# Shaping a nanobody against a limonene-1,2-epoxide hydrolase domain

A glutamate on a strand, two places along from a methionine, is the landmark of this site, which also includes a nearby aspartate-glycine loop and a helix carrying lysine and arginine. The target is a limonene-1,2-epoxide hydrolase catalytic domain protein from Gammaproteobacteria. Every structure and change in binding described here is predicted, and none is measured.

Target sequence: MLVTNNEETVKRFCEAWDEMDQDTILSLMSDDAVYHNLPLGPLKGREQIAGSVEGFLKMTASTEFKILTLVADGKRVVTERVDTFAFKDGTMMEELPVLGIFEFDNNGKISSWREYWDMQDWLKRGGPVL

Starting nanobody: QVQLQESGGGLVQAGGSLRLSCAASGNTDNILNTGWYRQAPGKEREFVAGIGKSGGTVYADSVKGRFTISRDNAKNTVYLQMNSLKPEDTAVYYCAVRHLEGVVTLEQYQYWGQGTQVTVSS

The predicted pose of the binder on its target:
Amino acid sequence: MLVTNNEETVKRFCEAWDEMDQDTILSLMSDDAVYHNLPLGPLKGREQIAGSVEGFLKMTASTEFKILTLVADGKRVVTERVDTFAFKDGTMMEELPVLGIFEFDNNGKISSWREYWDMQDWLKRGGPVL
Amino acid sequence: QVQLQESGGGLVQAGGSLRLSCAASGNTDNILNTGWYRQAPGKEREFVAGIGKSGGTVYADSVKGRFTISRDNAKNTVYLQMNSLKPEDTAVYYCAVRHLEGVVTLEQYQYWGQGTQVTVSS
């Protein structure tokens, strides 16, 4: 594995979200990963994460994770993004600022994914009530 | 309050084109997205195309590649360009607006136009 693999893993992960490719998204995460959208509760382990990802992608027509800044320190990767979701029923949530922090296990899989964003901003940009 | 007026419907031969307009008036500053929906006799209303405040678009699979949604912000008007029309596109077309005031009510769209008839003859 190359020394920069964590940064490449996160870039591929965001691309997989843009492609709405559930299999790739899950393959880049560890079996015991924790996925936490901070305004919501954490999801722990592959079963909970897979269920949430599957449910979200089924209702969604397109996803865009637009990376503005990426910083890595050898143990973590931090992305500053704006995210857009277009849903199959015609509603949209557009350009939500998000800061994502990624941590990795010894096999280079994402073991922690924390997503920092503002629930009120989500609503103002068209997000459904959660 | 937002008022919506559709126009541009009519009778057209299969393979032809029409352009629908949805003019919005009233409290238009907080419109989050605008969508076109259609309803054929005896069928449920179905989504056709949508455009967001930032210009993102989404289309139903049955119209992808044939229909284009666009917006003129100066006129508060959303357009639906319908090309390669088929008899199956025959329906009343409605525009609908999702407004910031309605986000907390769980209603998908708060304002609807009265509809414009599109008839595609074979």
């Amino acid at each position: 594995m190359l020394v920069t693999n964590n940064e490449e893993t996160v870039k591929r992960f965001c691309e997989a979200w843009d492609e709405m490719d559930q299999d790739t998204i899950l393959s880049l995460m560890s079996d015991d990963a924790v996925y936490h959208n901070l305004p919501l509760g954490p999801l722990k382990g592959r079963e909970q994460i897979a269920g949430s990802v599957e449910g979200f992608l089924k209702m969604t027509a397109s996803t865009e994770f637009k990376i503005l800044t990426l910083v890595a320190d050898g143990k973590r990767v931090v992305t500053e993004r704006v995210d857009t979701f277009a849903f199959k029923d015609g509603t949209m949530m557009e350009e939500l600022p998000v800061l994502g922090i990624f941590e990795f296990d010894n096999n280079g899989k994402i073991s922690s994914w924390r997503e920092y964003w503002d629930m009120q901003d989500w609503l103002k940009r068209g997000g459904p009530v959660l | 309050q937002v008022q919506l007026q559709e126009s541009g419907g009519g009778l057209v031969q299969a393979g032809g084109s029409l352009r629908l307009s949805c003019a919005a008036s009233g409290n238009t500053d907080n419109i989050l997205n605008t969508g076109w929906y259609r309803q054929a006799p005896g069928k449920e209303r179905e989504f056709v195309a949508g455009i967001g405040k930032s210009g993102g678009t989404v289309y139903a699979d049955s119209v992808k590649g044939r229909f284009t949604i666009s917006r003129d912000n100066a006129k508060n008007t959303v357009y639906l360009q319908m090309n390669s029309l088929k008899p199956e596109d025959t329906a009343v077309y409605y525009c609908a607006v999702r407004h910031l005031e309605g986000v907390v009510t769980l209603e998908q769209y708060q304002y609807w136009g009265q509809g414009t008839q599109v008839t595609v003859s074979s």

Numbering runs sequentially along each chain, without an antibody scheme. At the start, the binder's CDR2 loop makes backbone hydrogen bonds to target Glu94. Binder Asn33, Tyr37 and Tyr109 bond to the backbone of target Asp89 and Gly90, while CDR3 rests against target Leu123, Lys124 and Gly126. Each round alters the binder and is compared with the best design so far.

## Gly52Pro + Val103Thr

Gly52, in CDR2, grazes target Met92 and Glu94, while Val103, in CDR3, packs on target Leu123. If we swap in Gly52Pro + Val103Thr, does the binder hold on any differently?

Yes, it is predicted to lose hold, and no reliable pose emerges. Proline may strain the loop, or threonine may suit leucine poorly, but we cannot separate the two.

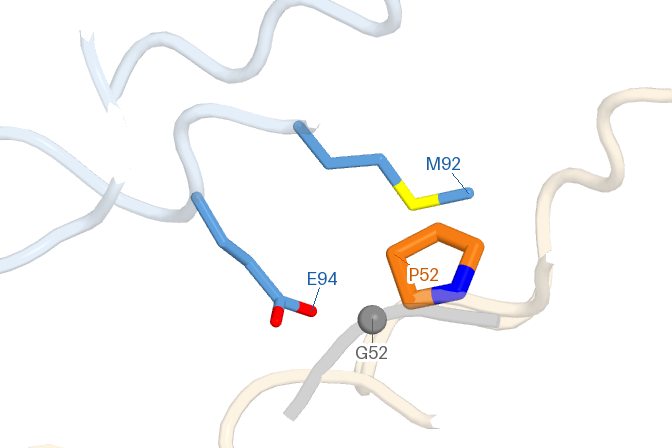
Gly52Pro beside target Met92 and Glu94, with the old side chain gray, the new one orange and target residues blue. Here and below, any dashes link polar atoms that lie close in one sampled model; the text goes by what most predictions agree on, which may be fewer bonds.

## Gly52Ala

Is adding just a methyl group to Gly52, next to target Met92 and Glu94, favourable or unfavourable for binding?

Unfavourable, by prediction, with the binder's placement uncertain. The position may lack room, or need a backbone shape that glycine adopts most easily.

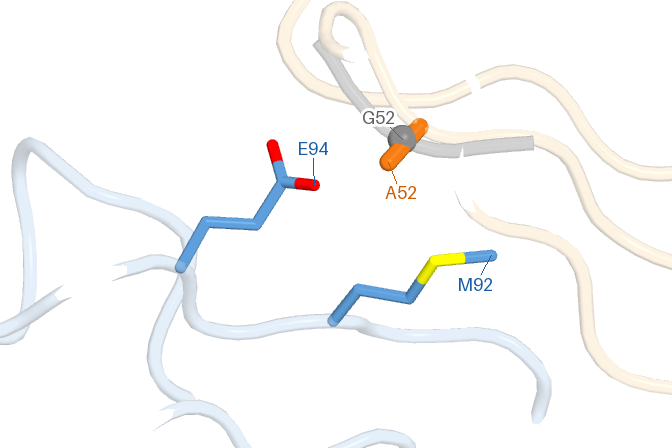
Gly52Ala with target Met92 and Glu94.

## Gly50Leu

Gly50, also in CDR2, brushes target Met92. Would you expect a leucine here to help the binder engage?

No, it should hinder engagement, and no dependable complex is modelled. Leucine can pack well with methionine, but is probably too bulky here.

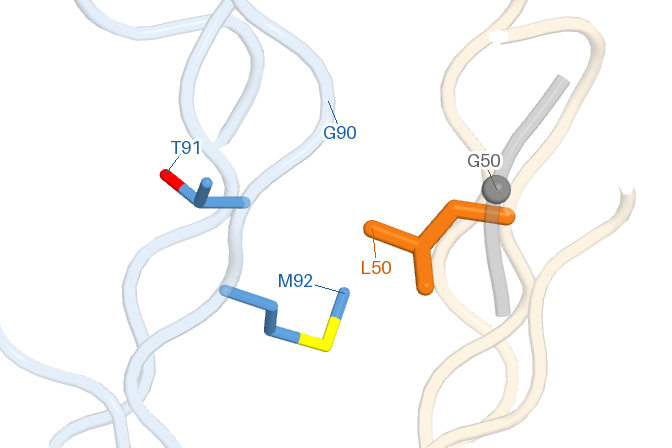
Gly50Leu with target Gly90, Thr91 and Met92.

## Lys53Ser

Lys53, in CDR2, makes a backbone hydrogen bond to target Glu94. Does the hold change if we swap in serine?

Yes, the predicted hold weakens and the pose becomes uncertain. Serine could make the same bond, so the contacts do not explain this. Perhaps positive charge helps near the glutamate.

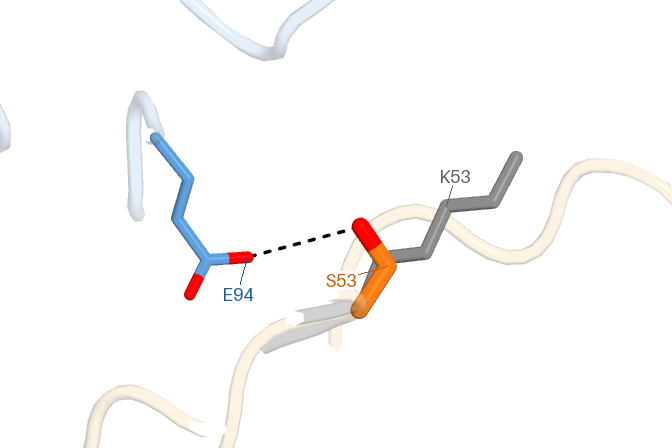
Lys53Ser with target Glu94.

## Val58Ala

Val58, in CDR2, packs against target Gly90 and Met92. Is trimming it to alanine favourable or unfavourable?

It is computed to be unfavourable, with no trustworthy pose. At this stage the binder may depend on valine's nonpolar contact.

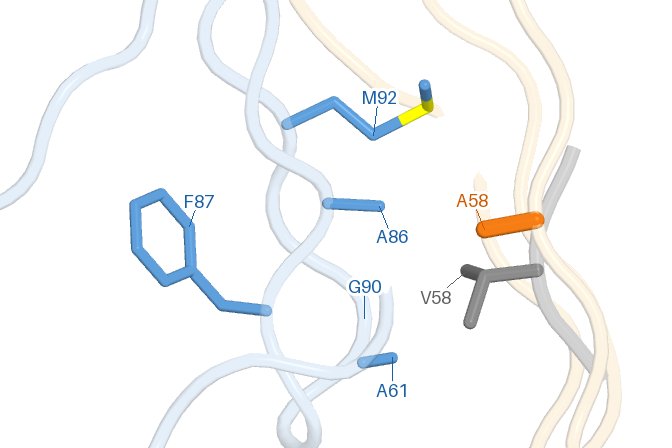
Val58Ala with target Ala86, Gly90 and Met92.

## Ser54Arg

Ser54, in CDR2, lies against target Glu94 and bonds to it through the backbone. Would you expect arginine to help?

Yes, it should help, and Ser54Arg is carried forward. Arg54 keeps both contacts, reaches target Glu95 and Arg125, and forms a salt bridge with Glu95. Binder Gly55 gains a backbone bond to Glu94, though Val58 leaves Met92. The added contacts apparently outweigh the like charge of Arg125.

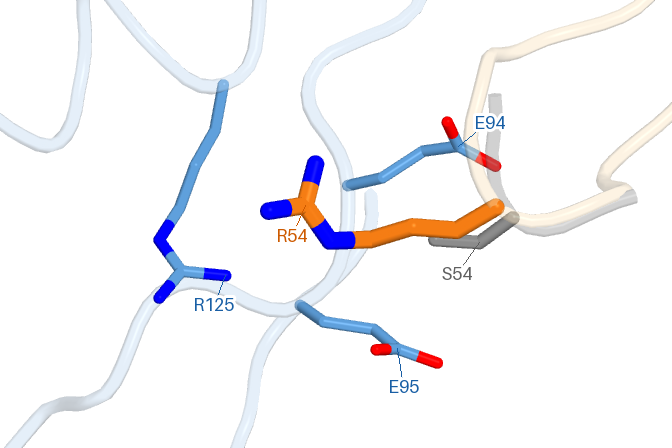
Ser54Arg with target Glu94, Glu95 and Arg125.

## Asn33Glu + Val58Met

Asn33, in CDR1, now only skims target Gly90, Thr91 and Met92, while Val58 packs on target Ala86 and Gly90. If we swap in glutamate and methionine respectively, does the hold differ?

Yes, it is predicted to be far weaker, without a credible pose. Glutamate brings negative charge toward an acidic region and methionine may crowd its neighbours; either could be responsible.

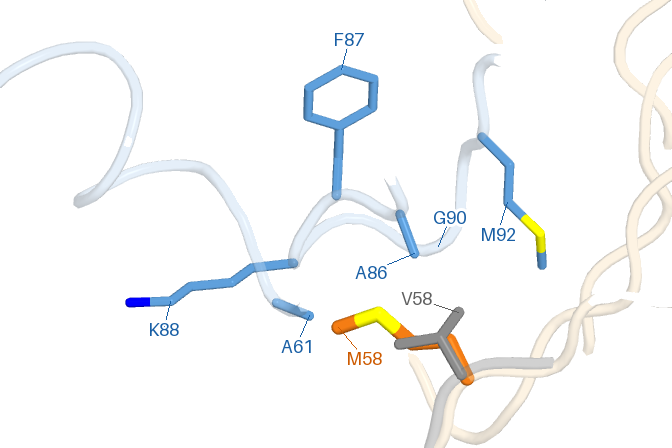
Val58Met, laid onto the earlier design's pose, with target Ala86, Gly90 and Met92.

## Leu32Asn + Arg98Phe

Leu32, in CDR1, lightly touches target Glu94, Leu123, Lys124 and Gly126. Arg98, in CDR3, packs on target Thr91 and Gly126 and bonds to the backbone of Gly126 and Gly127. Is Leu32Asn + Arg98Phe favourable or unfavourable?

Strongly unfavourable in the prediction, which finds no convincing pose. Phenylalanine's ring cannot donate arginine's hydrogen bonds, a plausible cause, although Leu32Asn may contribute.

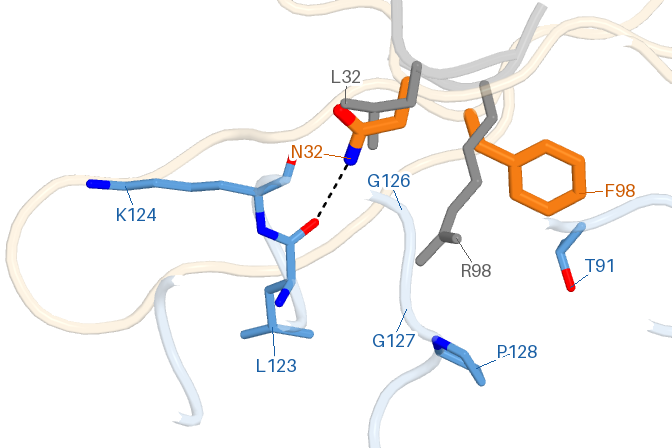
Leu32Asn + Arg98Phe with target Thr91, Leu123, Lys124, Gly126 and Gly127.

## Thr57Ile + Leu106Thr

Thr57, in CDR2, just reaches target Met92, and Leu106, in CDR3, has no lasting target contact. Would you expect this pair of changes to help?

Yes, it should, and both are kept. Neither new residue touches the target consistently, so the contacts leave the gain unexplained and neither change can claim it.

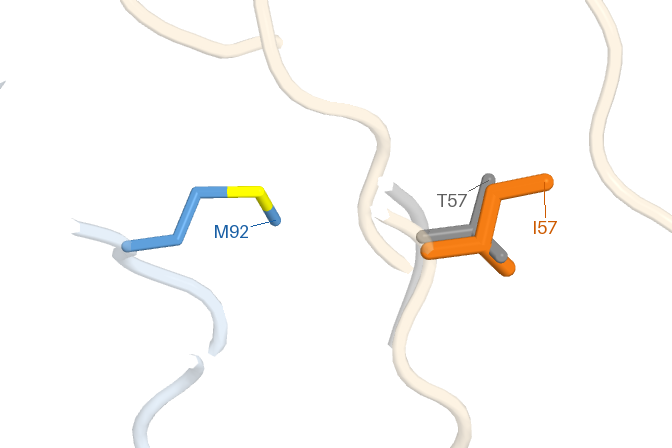
Thr57Ile with target Met92.

## Gly50Ala

Gly50 now grazes target Gly90 and Met92. If we swap in alanine, does the binder hold on differently?

Not really; predicted binding is about the same, and glycine stays. Ala50 packs on Gly90, while binder Arg98 loses its bond to target Gly127. There seems to be room for a methyl group, though not for leucine.

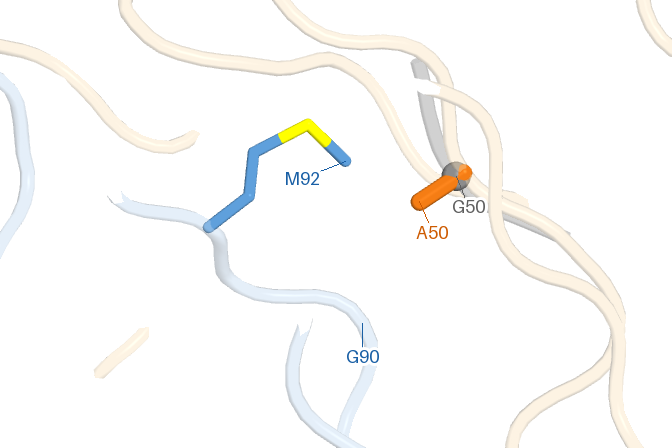
Gly50Ala with target Gly90 and Met92.

## Gly56Pro

Gly56, in CDR2, makes a backbone hydrogen bond to target Glu94. Is proline favourable or unfavourable here?

Unfavourable, as modelled. Pro56 packs on target Met92 and Glu94, but both it and binder Gly55 lose their bonds to Glu94, and Val58 shifts from target Gly90 to Ala61. Proline has no backbone NH to donate, and its new packing probably cannot compensate.

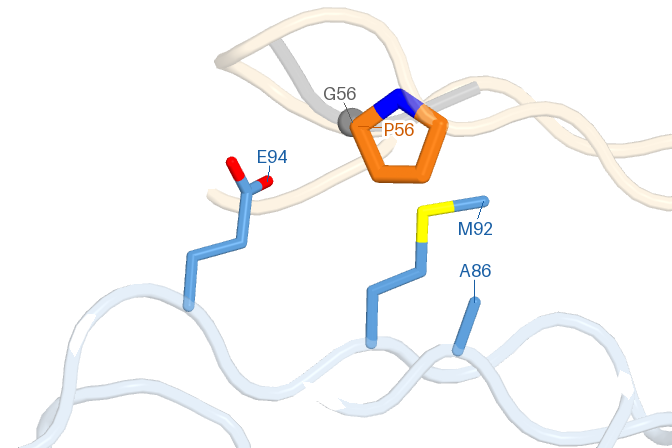
Gly56Pro with target Ala86, Met92 and Glu94.

## Gly52Tyr

Gly52 still sits lightly against target Met92 and Glu94. Would you expect tyrosine to help?

No, it should hinder engagement severely, and the binder has no reliable placement. Together with the alanine and proline variants, this suggests a tight spot suited to glycine.

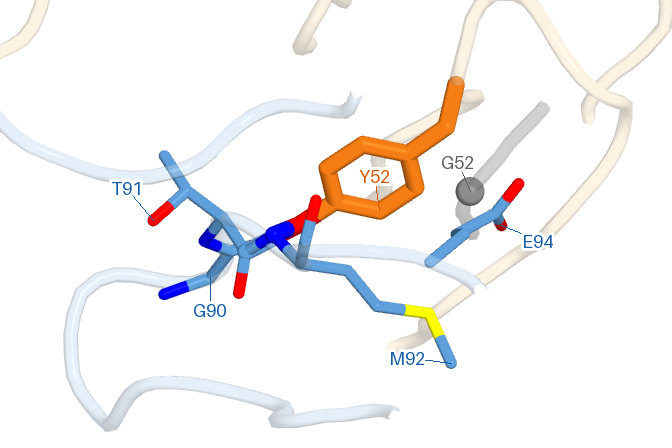
Gly52Tyr with target Gly90, Thr91, Met92 and Glu94.

## Leu100Arg

Leu100, in CDR3, leans on target Lys124. Does swapping in arginine alter the hold?

Yes, the binder is predicted to lose hold. Arg100 still packs on Lys124, while binder Arg98 gains contact with target Thr91 but loses its bond to Gly127. Leucine likely suits lysine's hydrocarbon stem better than another positive residue does.

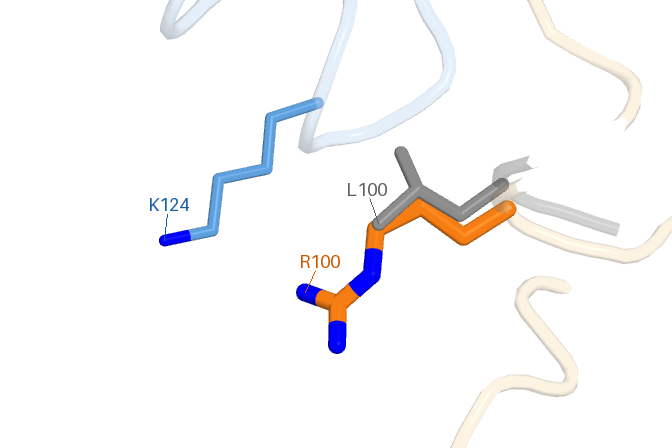
Leu100Arg with target Lys124.

## Val58Arg

Val58 rests on target Gly90. Is arginine in its place favourable or unfavourable?

The prediction is unfavourable. Arg58 packs on target Ala61 instead, and binder Asn33 moves its hydrogen bond from Gly90 to Met92. Binder Arg54 loses its salt bridge, and Arg98 its packing on Gly126. The long side chain seems to nudge the whole interface out of place.

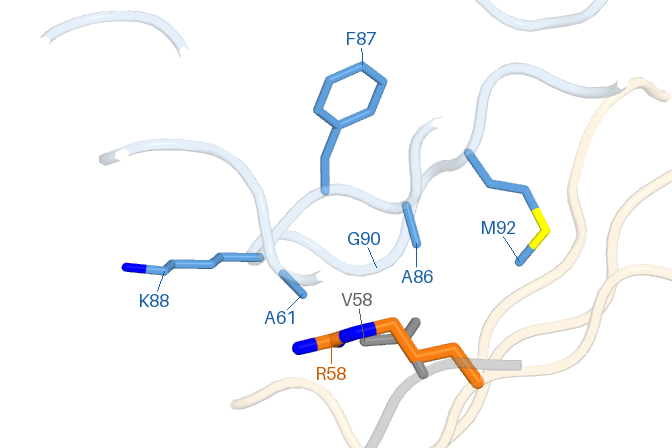
Val58Arg with target Ala61, Ala86, Gly90 and Met92.

## Gly56Lys

Gly56 offers target Glu94 only its backbone hydrogen bond. Would you expect lysine to help?

Yes, it should help, and Gly56Lys joins the best design so far. Lys56 keeps that bond, adds one to target Ser62, and packs across Thr84, Ala86, Met92 and Glu94. Binder Asn33 gains packing on Met92, and Val58 on Ala86. Unlike proline, lysine covers the strands while preserving the backbone bond, which probably explains the difference.

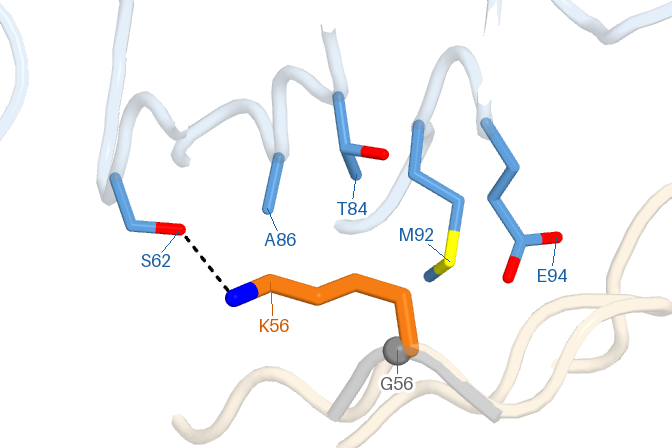
Gly56Lys with target Ser62, Thr84, Ala86, Met92 and Glu94.

## Val58Ala + Val104Asp

Val58 now packs on target Ala86, and Val104, in CDR3, makes no regular target contact. If we swap in alanine and aspartate respectively, does the hold change?

Yes, it is predicted to hold on better, and both changes stay. Ala58 only brushes target Ala86 and Met92, Asp104 grazes target Leu123 and Val129, and binder Lys56 leaves Ala86. These contacts do not explain the gain. Val58Ala alone was unfavourable earlier, so either Lys56 and the other intervening changes make valine dispensable, or Asp104 outweighs its loss.

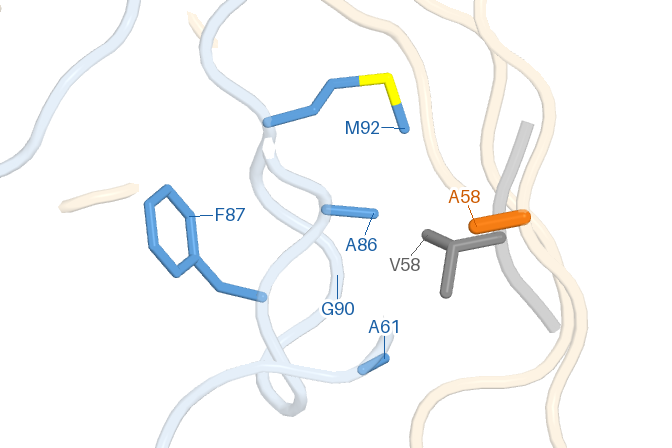
Val58Ala with target Ala86, Gly90 and Met92.

## What this target wants

The best design overall carries Ser54Arg + Gly56Lys + Thr57Ile + Val58Ala + Val104Asp + Leu106Thr. Its predicted binding is far better than at the start, and its interface is modelled with confidence.

Final nanobody: QVQLQESGGGLVQAGGSLRLSCAASGNTDNILNTGWYRQAPGKEREFVAGIGKRGKIAYADSVKGRFTISRDNAKNTVYLQMNSLKPEDTAVYYCAVRHLEGVDTTEQYQYWGQGTQVTVSS

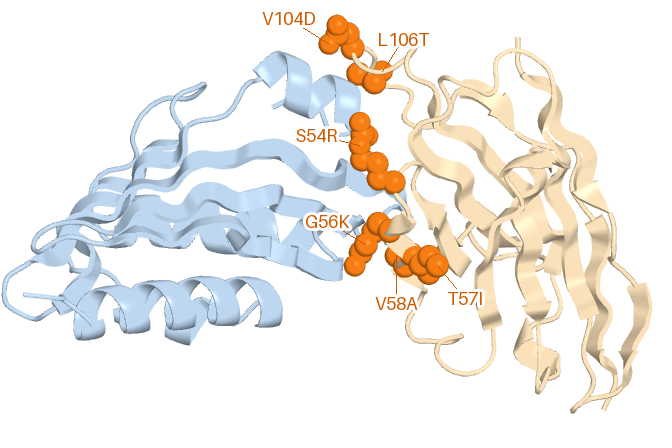
The final complex, with the target pale blue, the binder pale orange and side chains that differ from the start as orange spheres.

The predictions favor backbone hydrogen bonds from binder positions 53 to 56 to target Glu94, with long, positive side chains at 53, 54 and 56. Lys56 spans the strands, and Arg54 packs on target Glu95, although their earlier salt bridge is absent from the final model. They also favor glycine at binder position 52, glycine or alanine at 50, and a small side chain at 58, where the choice depends on context.

Elsewhere, binder Asn33, Tyr37, Phe47, Gln108 and Tyr109 hold target Asp89 to Met92, mostly through hydrogen bonds. Binder Arg98 bonds to the backbone of target Gly126, while nonpolar Leu100 and Val103 cover target Lys124 and Leu123. Of these binder residues, only Leu100 is changed on its own, so the others' importance is less certain.

The predictions argue against bulk at binder positions 50, 52 and 58, proline at 56, and positive charge facing target Lys124.